Redesigning a minibinder against a DUF3574 domain-containing protein

The target is a DUF3574 domain-containing protein from Terriglobia, or possibly one domain of it: MRTTIPALLIAIFAALSAQPPGPASKTAAVPTACAPLGSPRTRTTLYFGLNRKGGTVSERQWRNFLRDEVTLRFPEGLTVWQADGQWRTSEGSIARERSKVLLLVHDDTPRVKAAIEAIVGRYKGMFQQESVLWETAEVCAAF

The starting design is a minibinder of 75 residues: SRLRERSVEVPVLGEEVELTWTQDLDKPSEVFVFEFELRGRAVVVIIYANRTKALADVFVDGEYAATYLFDLPRQ

This is the structural model for those sequences.
Amino acid sequence: MRTTIPALLIAIFAALSAQPPGPASKTAAVPTACAPLGSPRTRTTLYFGLNRKGGTVSERQWRNFLRDEVTLRFPEGLTVWQADGQWRTSEGSIARERSKVLLLVHDDTPRVKAAIEAIVGRYKGMFQQESVLWETAEVCAAF
Amino acid sequence: SRLRERSVEVPVLGEEVELTWTQDLDKPSEVFVFEFELRGRAVVVIIYANRTKALADVFVDGEYAATYLFDLPRQ
């Protein structure tokens, strides 16, 4: 069974209703601390552990993942570096894991959130990972 | 501008869904969003396209379901 769906419009929710006066302070606030040093953006940092069942995520596997999954969703820019993590286990020993850290600076939109969710889901599925540390912060960025 | 008609077939809920768009090849990349209902479920497919590839993310009822990568004809 085949269904053809053309790309007509990005969904725009235009409300044609009588709108009550909104709390302007919650919807209009742009941090003035960024001007003139830049504009507000969201920074997302993802930590991809390289350990997996039966071995590790290889450099080739990482490069292919970056090319095919990350760059296509974030073609305007990204930064990646390798890091070494460690933590004390509940048994008192020190565990270590290499990781790739992906830093993205972007607008805070549903589409970008969906892109990051997909990247995390793909990594977990492709490399049998239970979790990916995902953190966000608001920053002032200039380009 | 250099406009090109594009089409991919994306598996969604056991069906092949044909998604089509007009791509501007003067842009290095574009994003297309498809929203529809299938088998009573709300489906969103987001396509990230450059000149040679399209990456399709499928969401069903707001939850990530799958990703597919397609090669696009050159030109």

All structures and binding effects described here are predicted by computation, and none is measured in a laboratory.

The starting design lays one face of a beta sheet across the target's helices. Binder Y48, L55, D57 and T67 surround target R73: the first two pack against it, D57 forms a salt bridge and T67 makes a hydrogen bond. L55 also meets target L72, D57 meets target A118, and T67 meets target R122. Around this group, binder V31 and I46 rest on target R111, F59 on target A114, Y64 on target A118 and R122, L69 on target D68, and S29 on target P75.

Each variant is made from the best binder so far, called the parent sequence, and is compared with it.

1. The W21Y, L55R, F59K variant is predicted to engage the target far less strongly than the parent sequence does. On binder strand 5, R55 gains a salt bridge to target E69 but stops packing against R73, while K59 trades packing on target A114 for a salt bridge to E117. Binder Y64 also loses target R122, and position 21 has no lasting contact in either form. The new charge pairs seem a poor exchange for the lost packing, though no single change can be blamed.

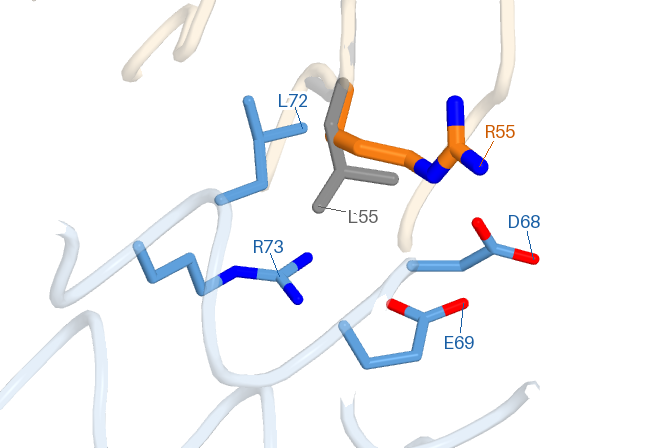
L55R near target D68, E69, L72 and R73, with the old binder laid onto the new pose, the old side chain gray, the new one orange and target residues blue. Only one of the repeated predictions is pictured each time, with dashes for its possible hydrogen bonds; some don't hold up in repeat predictions, and the text doesn't count them.

2. Binding is next modelled for K53R, which helps. The lysine on binder strand 5 has no steady partner, whereas the arginine forms a salt bridge with target D68. Its longer reach and broad guanidinium group probably make that pairing easier, enough to outweigh the nearby positive charge of target R67. K53R is carried forward.

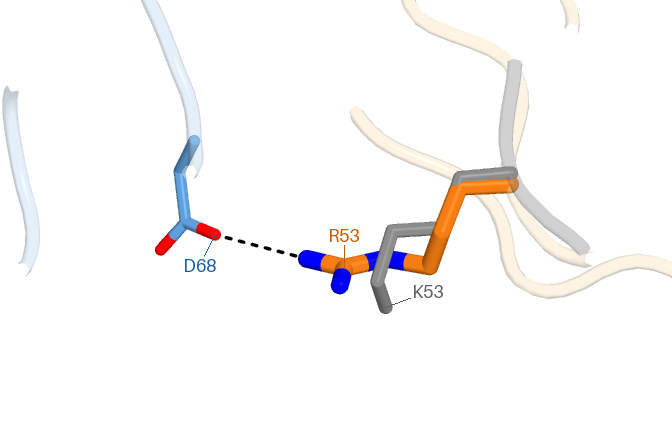
K53R beside target D68.

3. Making E9W, L19F and Y64N in the binder is expected to leave affinity about the same. On strand 1, the salt bridge from E9 to target R2 gives way to a glancing contact with target T4, and position 19 has no steady contact before or after. The pose shifts, N64 only brushes target A118, and binder D57 loses its packing there. These contacts may be dispensable, or their loss may be offset. The parent sequence stays.

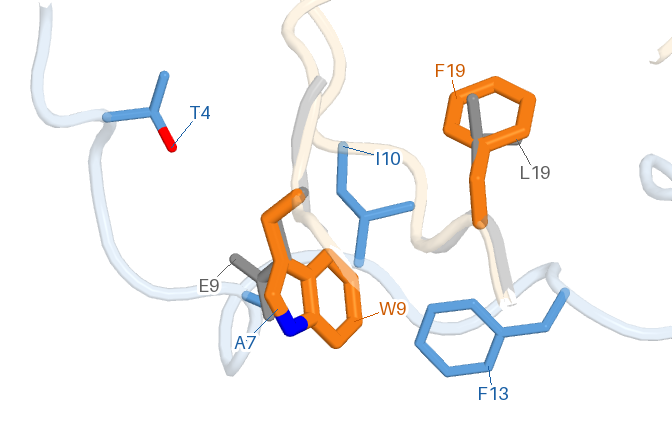
E9W and L19F near target T4, A7, I10 and F13, with the old binder laid onto the new pose.

4. The E15D, F34Y, L55D form is predicted to grip the target far less tightly. It cannot be placed reliably on the target, so only the old contacts offer clues. In the parent sequence, E15 rests on target M1, F34 has no steady contact, and L55 covers target L72 and R73. A short, charged aspartate plausibly suits that packing role poorly, although the other changes may contribute.

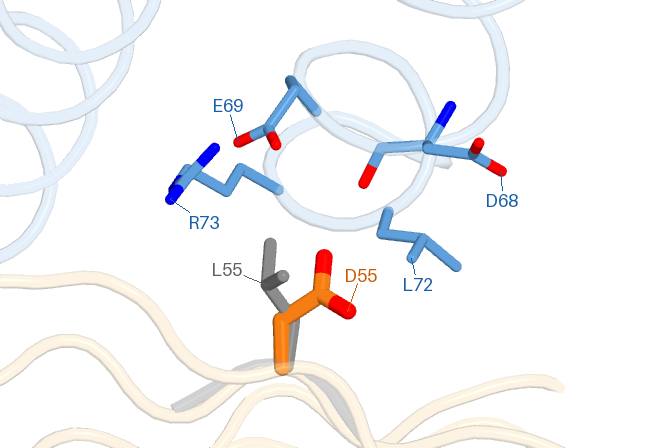
L55D near target D68, E69, L72 and R73, with the variant laid onto the earlier pose.

5. The E35F variant is computed to engage the target less strongly than the parent sequence does. The glutamate on binder strand 3 has no lasting contact, while the phenylalanine packs against target F13, and binder R53 picks up target L72. These gains do not explain the decline, and they show that added contact need not make a better design.

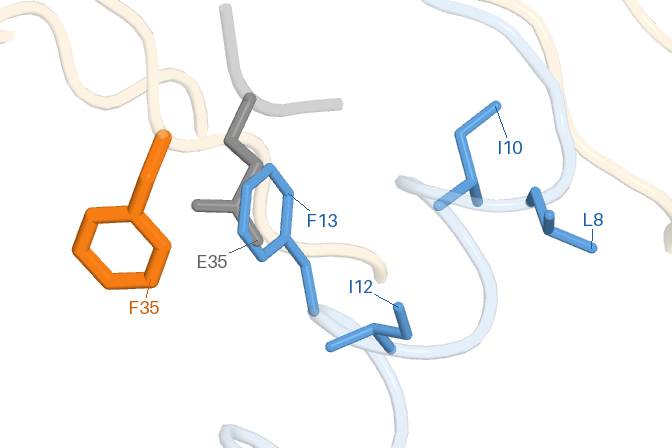
E35F near target L8, I10, I12 and F13.

6. Binding is modelled for E9P, E35P and L55P, which together hurt it greatly. Binder P9 loses the salt bridge to target R2, and P55 keeps target L72 but lets go of R73. Binder Y64 and L69 part from target R122 and D68, respectively. New contacts, including P35 with target L8 and binder E18 with target R2, do not compensate. All three changes lie in strands, and proline lacks the backbone NH used in strand pairing, so the sheet itself may suffer.

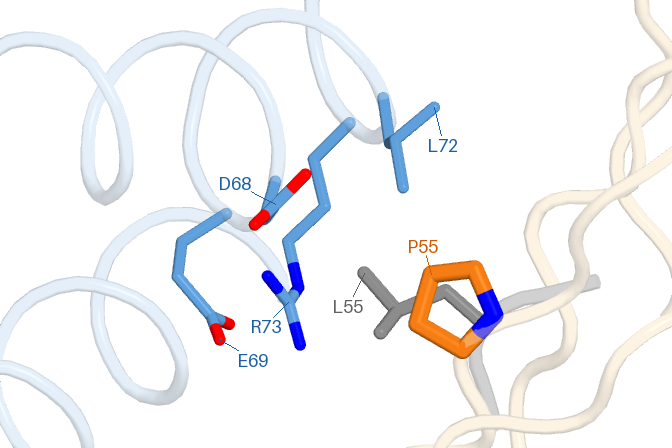
L55P near target D68, E69, L72 and R73.

7. Y48L in the binder is expected to lower affinity sharply. The tyrosine on strand 4 lies against target R73, and with leucine there the complex has no dependable arrangement. Because this change comes alone, it shows that position 48 matters. A flat aromatic ring probably offers the arginine a surface that a smaller, branched side chain cannot.

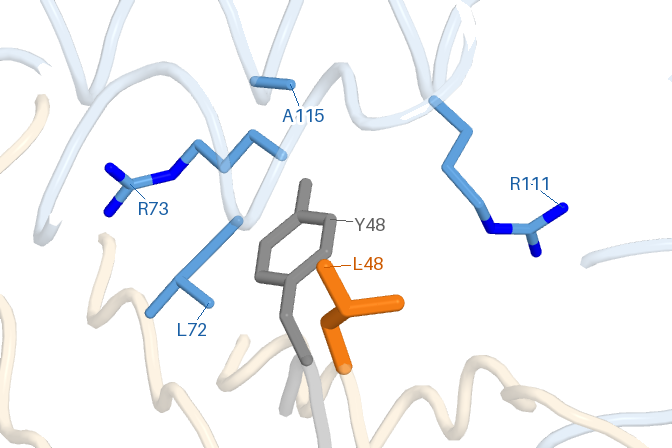
Y48L near target L72, R73, R111 and A115.

8. The E16P, Y64P, T67S form is predicted to grip the target about as tightly as the parent sequence, which is retained. Binder P16 loses a backbone hydrogen bond to target M1, P64 gives up target A118 and R122, and binder D57 no longer packs against A118. S67 loses target R122 but preserves the hydrogen bond to target R73. As in variant 3, a ring at position 64 appears optional.

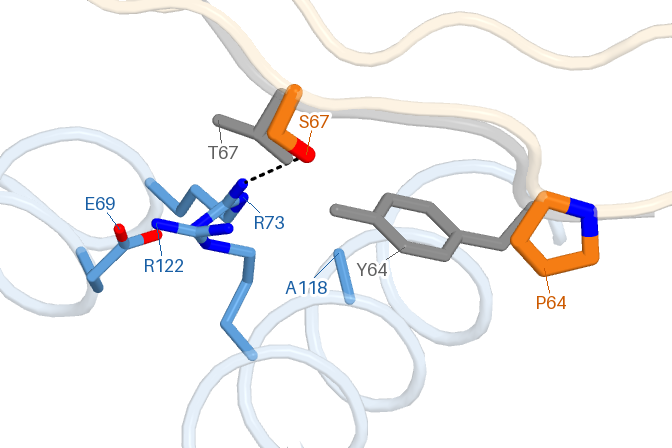
T67S and Y64P near target E69, R73, A118 and R122.

9. The R39K, Y64F, T67S variant is predicted to engage the target more strongly than the parent sequence does. On binder strand 6, F64 keeps target A118 and R122 and adds G121, while S67 retains the threonine's contacts with target R73 and R122. Loop position 39 has no steady contact either way. A ring without a hydroxyl may settle better on the small alanine and glycine of the helix, but its effect is not isolated. All three changes are carried forward.

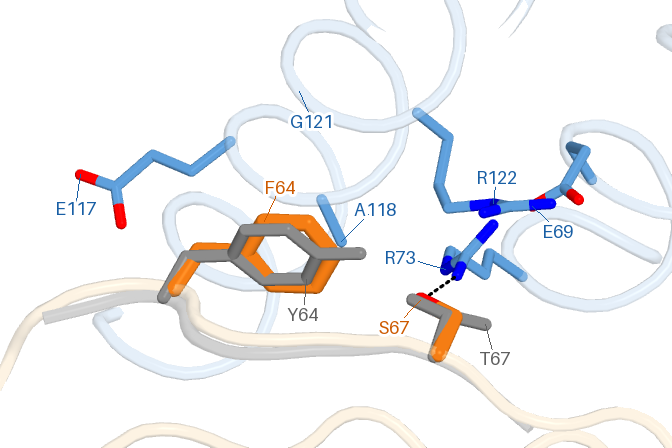
Y64F and T67S near target R73, A118, G121 and R122.

10. Binding is computed for D57E, F64K and L69T, which hurt it severely. No trustworthy placement emerges. In the parent sequence, D57 pairs with target R73, F64 covers target A118, G121 and R122, and L69 meets target D68. A longer acid could misalign the salt bridge, lysine could repel R122, and threonine offers less packing surface, but these possibilities cannot be separated.

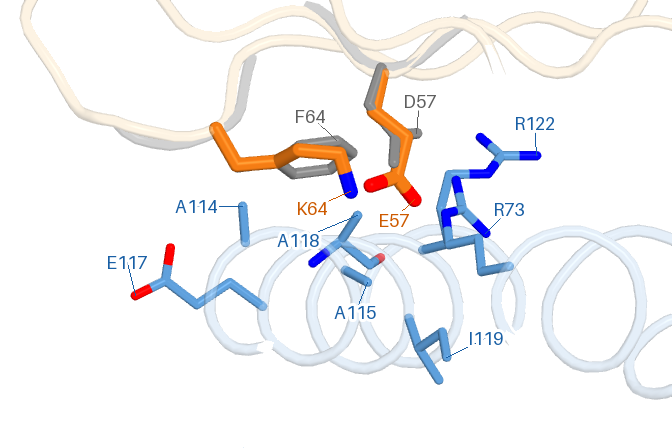
F64K and D57E near target R73, A118 and R122, with the variant laid onto the earlier pose.

11. Combining R53P, F59Y and F64Y in the binder is expected to lower affinity greatly. The bound arrangement becomes uncertain. Proline removes the side chain that pairs with target D68 and may distort strand 5. The tyrosines add hydroxyls to rings that previously lie on target A114 and around A118. Earlier parent sequences accommodate Y64, so suspicion falls more on the other two changes.

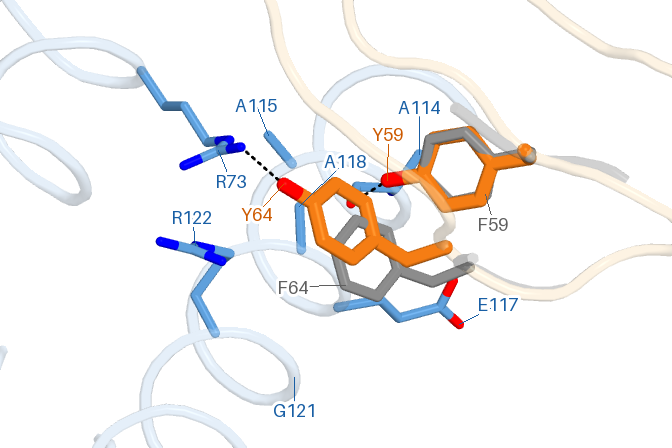
F64Y and F59Y near target A114, A118, G121 and R122.

12. The V31A, L55Y, D57E form is modelled as gripping the target far less tightly. It finds no reliable position. Alanine shortens a binder side chain that rests on target R111, while the other changes enlarge two neighbours of target R73 and may crowd it. D57E also appears in variant 10, which suggests that the acid's length matters without proving it.

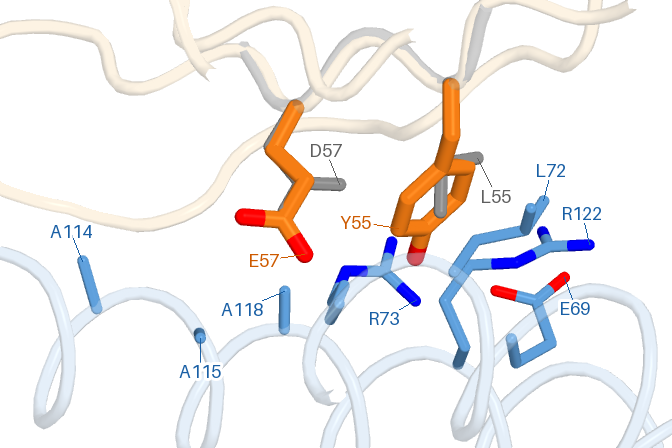
L55Y and D57E near target L72, R73 and A118, with the variant laid onto the earlier pose.

13. The S29F, Y48F, L55Q variant is predicted to engage the target far less strongly than the parent sequence does. Its contacts are too uncertain to read. Beforehand, binder S29 grazes target P75, Y48 lies against target R73 and R111, and L55 covers target L72 and R73. A polar glutamine at 55 is a plausible cause, as are the added bulk in the loop and the missing hydroxyl at 48.

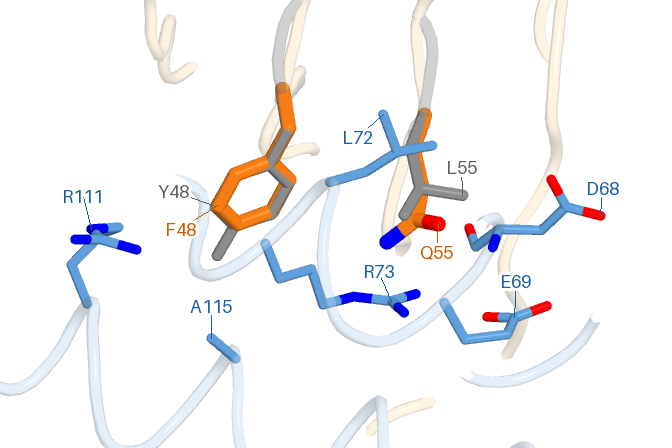
L55Q and Y48F near target L72, R73 and R111, with the variant laid onto the earlier pose.

14. Binding is modelled for Y48R, R53A and F64H, which hurt it badly. Again no convincing complex forms. Arginine puts a positive charge where the binder's ring meets target R73 and R111, so repulsion is likely. Alanine cannot keep the salt bridge to target D68, and histidine brings a more polar ring to the patch around target A118. Each could contribute.

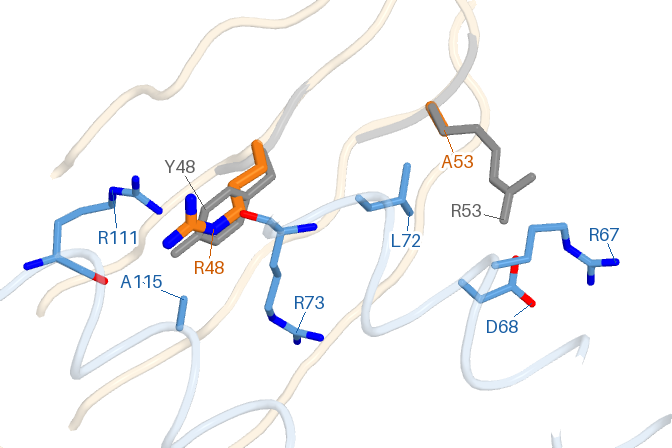
Y48R and R53A near target R67, D68, R73 and R111, with the variant laid onto the earlier pose.

15. N50L in the binder is expected to lower affinity by a wide margin. Both side chains only skim target L72, and the one contact lost is the like-charge approach of binder R53 to target R67, so the contacts do not explain the result. Asparagine often adopts turn geometries that suit leucine poorly, and it may shape this loop between strands 4 and 5.

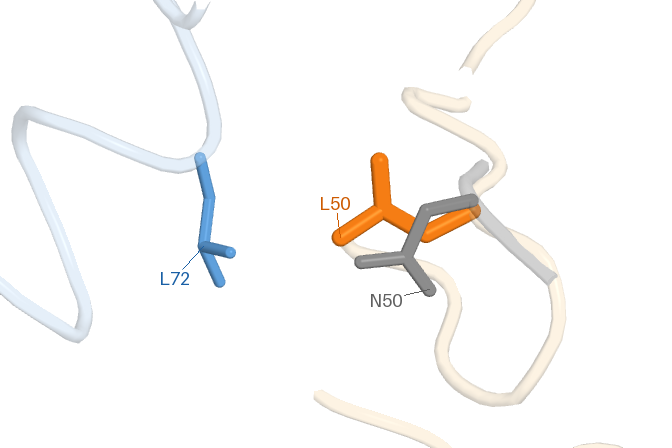
N50L beside target L72, with the old binder laid onto the new pose.

16. The E16L, V33E, D61E form is predicted to grip the target more tightly. None of the old side chains has a steady contact. Now binder L16 lightly meets target M1, R2 and T3, and E33 brushes target A7, L8 and R111, while loop residue E61 remains without a partner. An acid near R111 may add attraction, but such light contacts single out no cause. All three changes join the parent sequence.

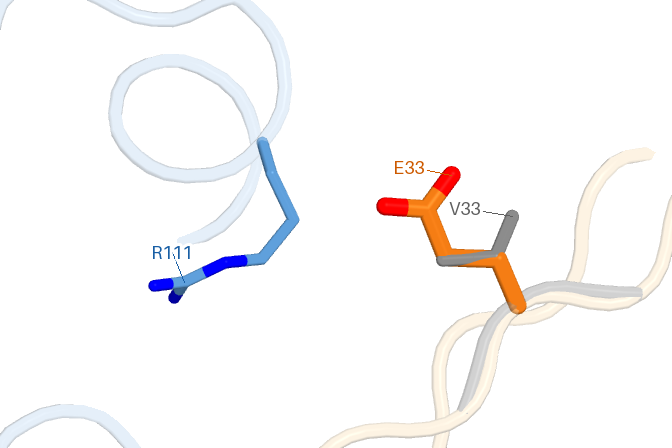
V33E beside target R111, with the old binder laid onto the new pose.

17. The Y48W variant is computed to engage the target about as strongly as the parent sequence does. Tryptophan keeps target R73 and R111 and also reaches A115. Binder E33 gains a salt bridge to target R111, while binder I46 loses its packing there. Set beside Y48L, this suggests that the site favors an aromatic ring but gains little from a larger one. Y48 is retained.

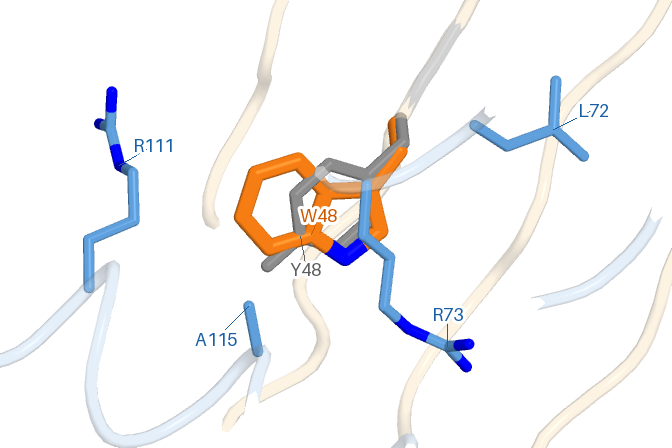
Y48W near target L72, R73, R111 and A115.

The best design overall is variant 16, which carries E16L, V33E, R39K, K53R, D61E, Y64F and T67S: SRLRERSVEVPVLGELVELTWTQDLDKPSEVFEFEFELKGRAVVVIIYANRTRALADVFVEGEFAASYLFDLPRQ

It is predicted to bind far better than the starting design, and its interface is modelled with confidence. Besides covering the helices, it pairs with the target's N-terminal strand, through backbone hydrogen bonds from binder E18 to target T3 and I5, and from binder T20 to target I5 and A7. Binder V17, L19, F34 and F36 gather around target I5, and binder E9 forms a salt bridge with target R2.

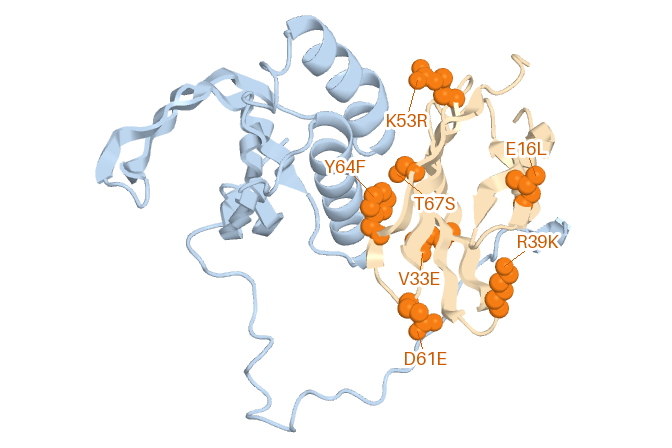
The whole final complex, with the target pale blue, the binder pale orange and side chains that differ from the start shown as orange spheres.

The predictions favor a binder whose sheet surrounds target R73, with tyrosine or tryptophan at 48, leucine at 55, aspartate at 57 and a small hydroxyl side chain at 67. The evidence for 48 comes from single changes, while that for the others comes from combinations. They also favor arginine at binder 53 to reach target D68, and asparagine at 50 in the loop. The best design keeps nonpolar side chains at 31 and 46 against target R111, at 59 against target A114, and around target I5. Phenylalanine suits binder 64, although that position can do without a ring.

The changes to avoid, by the same predictions, are leucine at binder 48 or 50 and phenylalanine at 35. With less certainty, they also include charged, polar or bulkier residues at 55, a longer acid at 57, proline in strand 5, and new salt bridges that come at the cost of packing against the target's helices.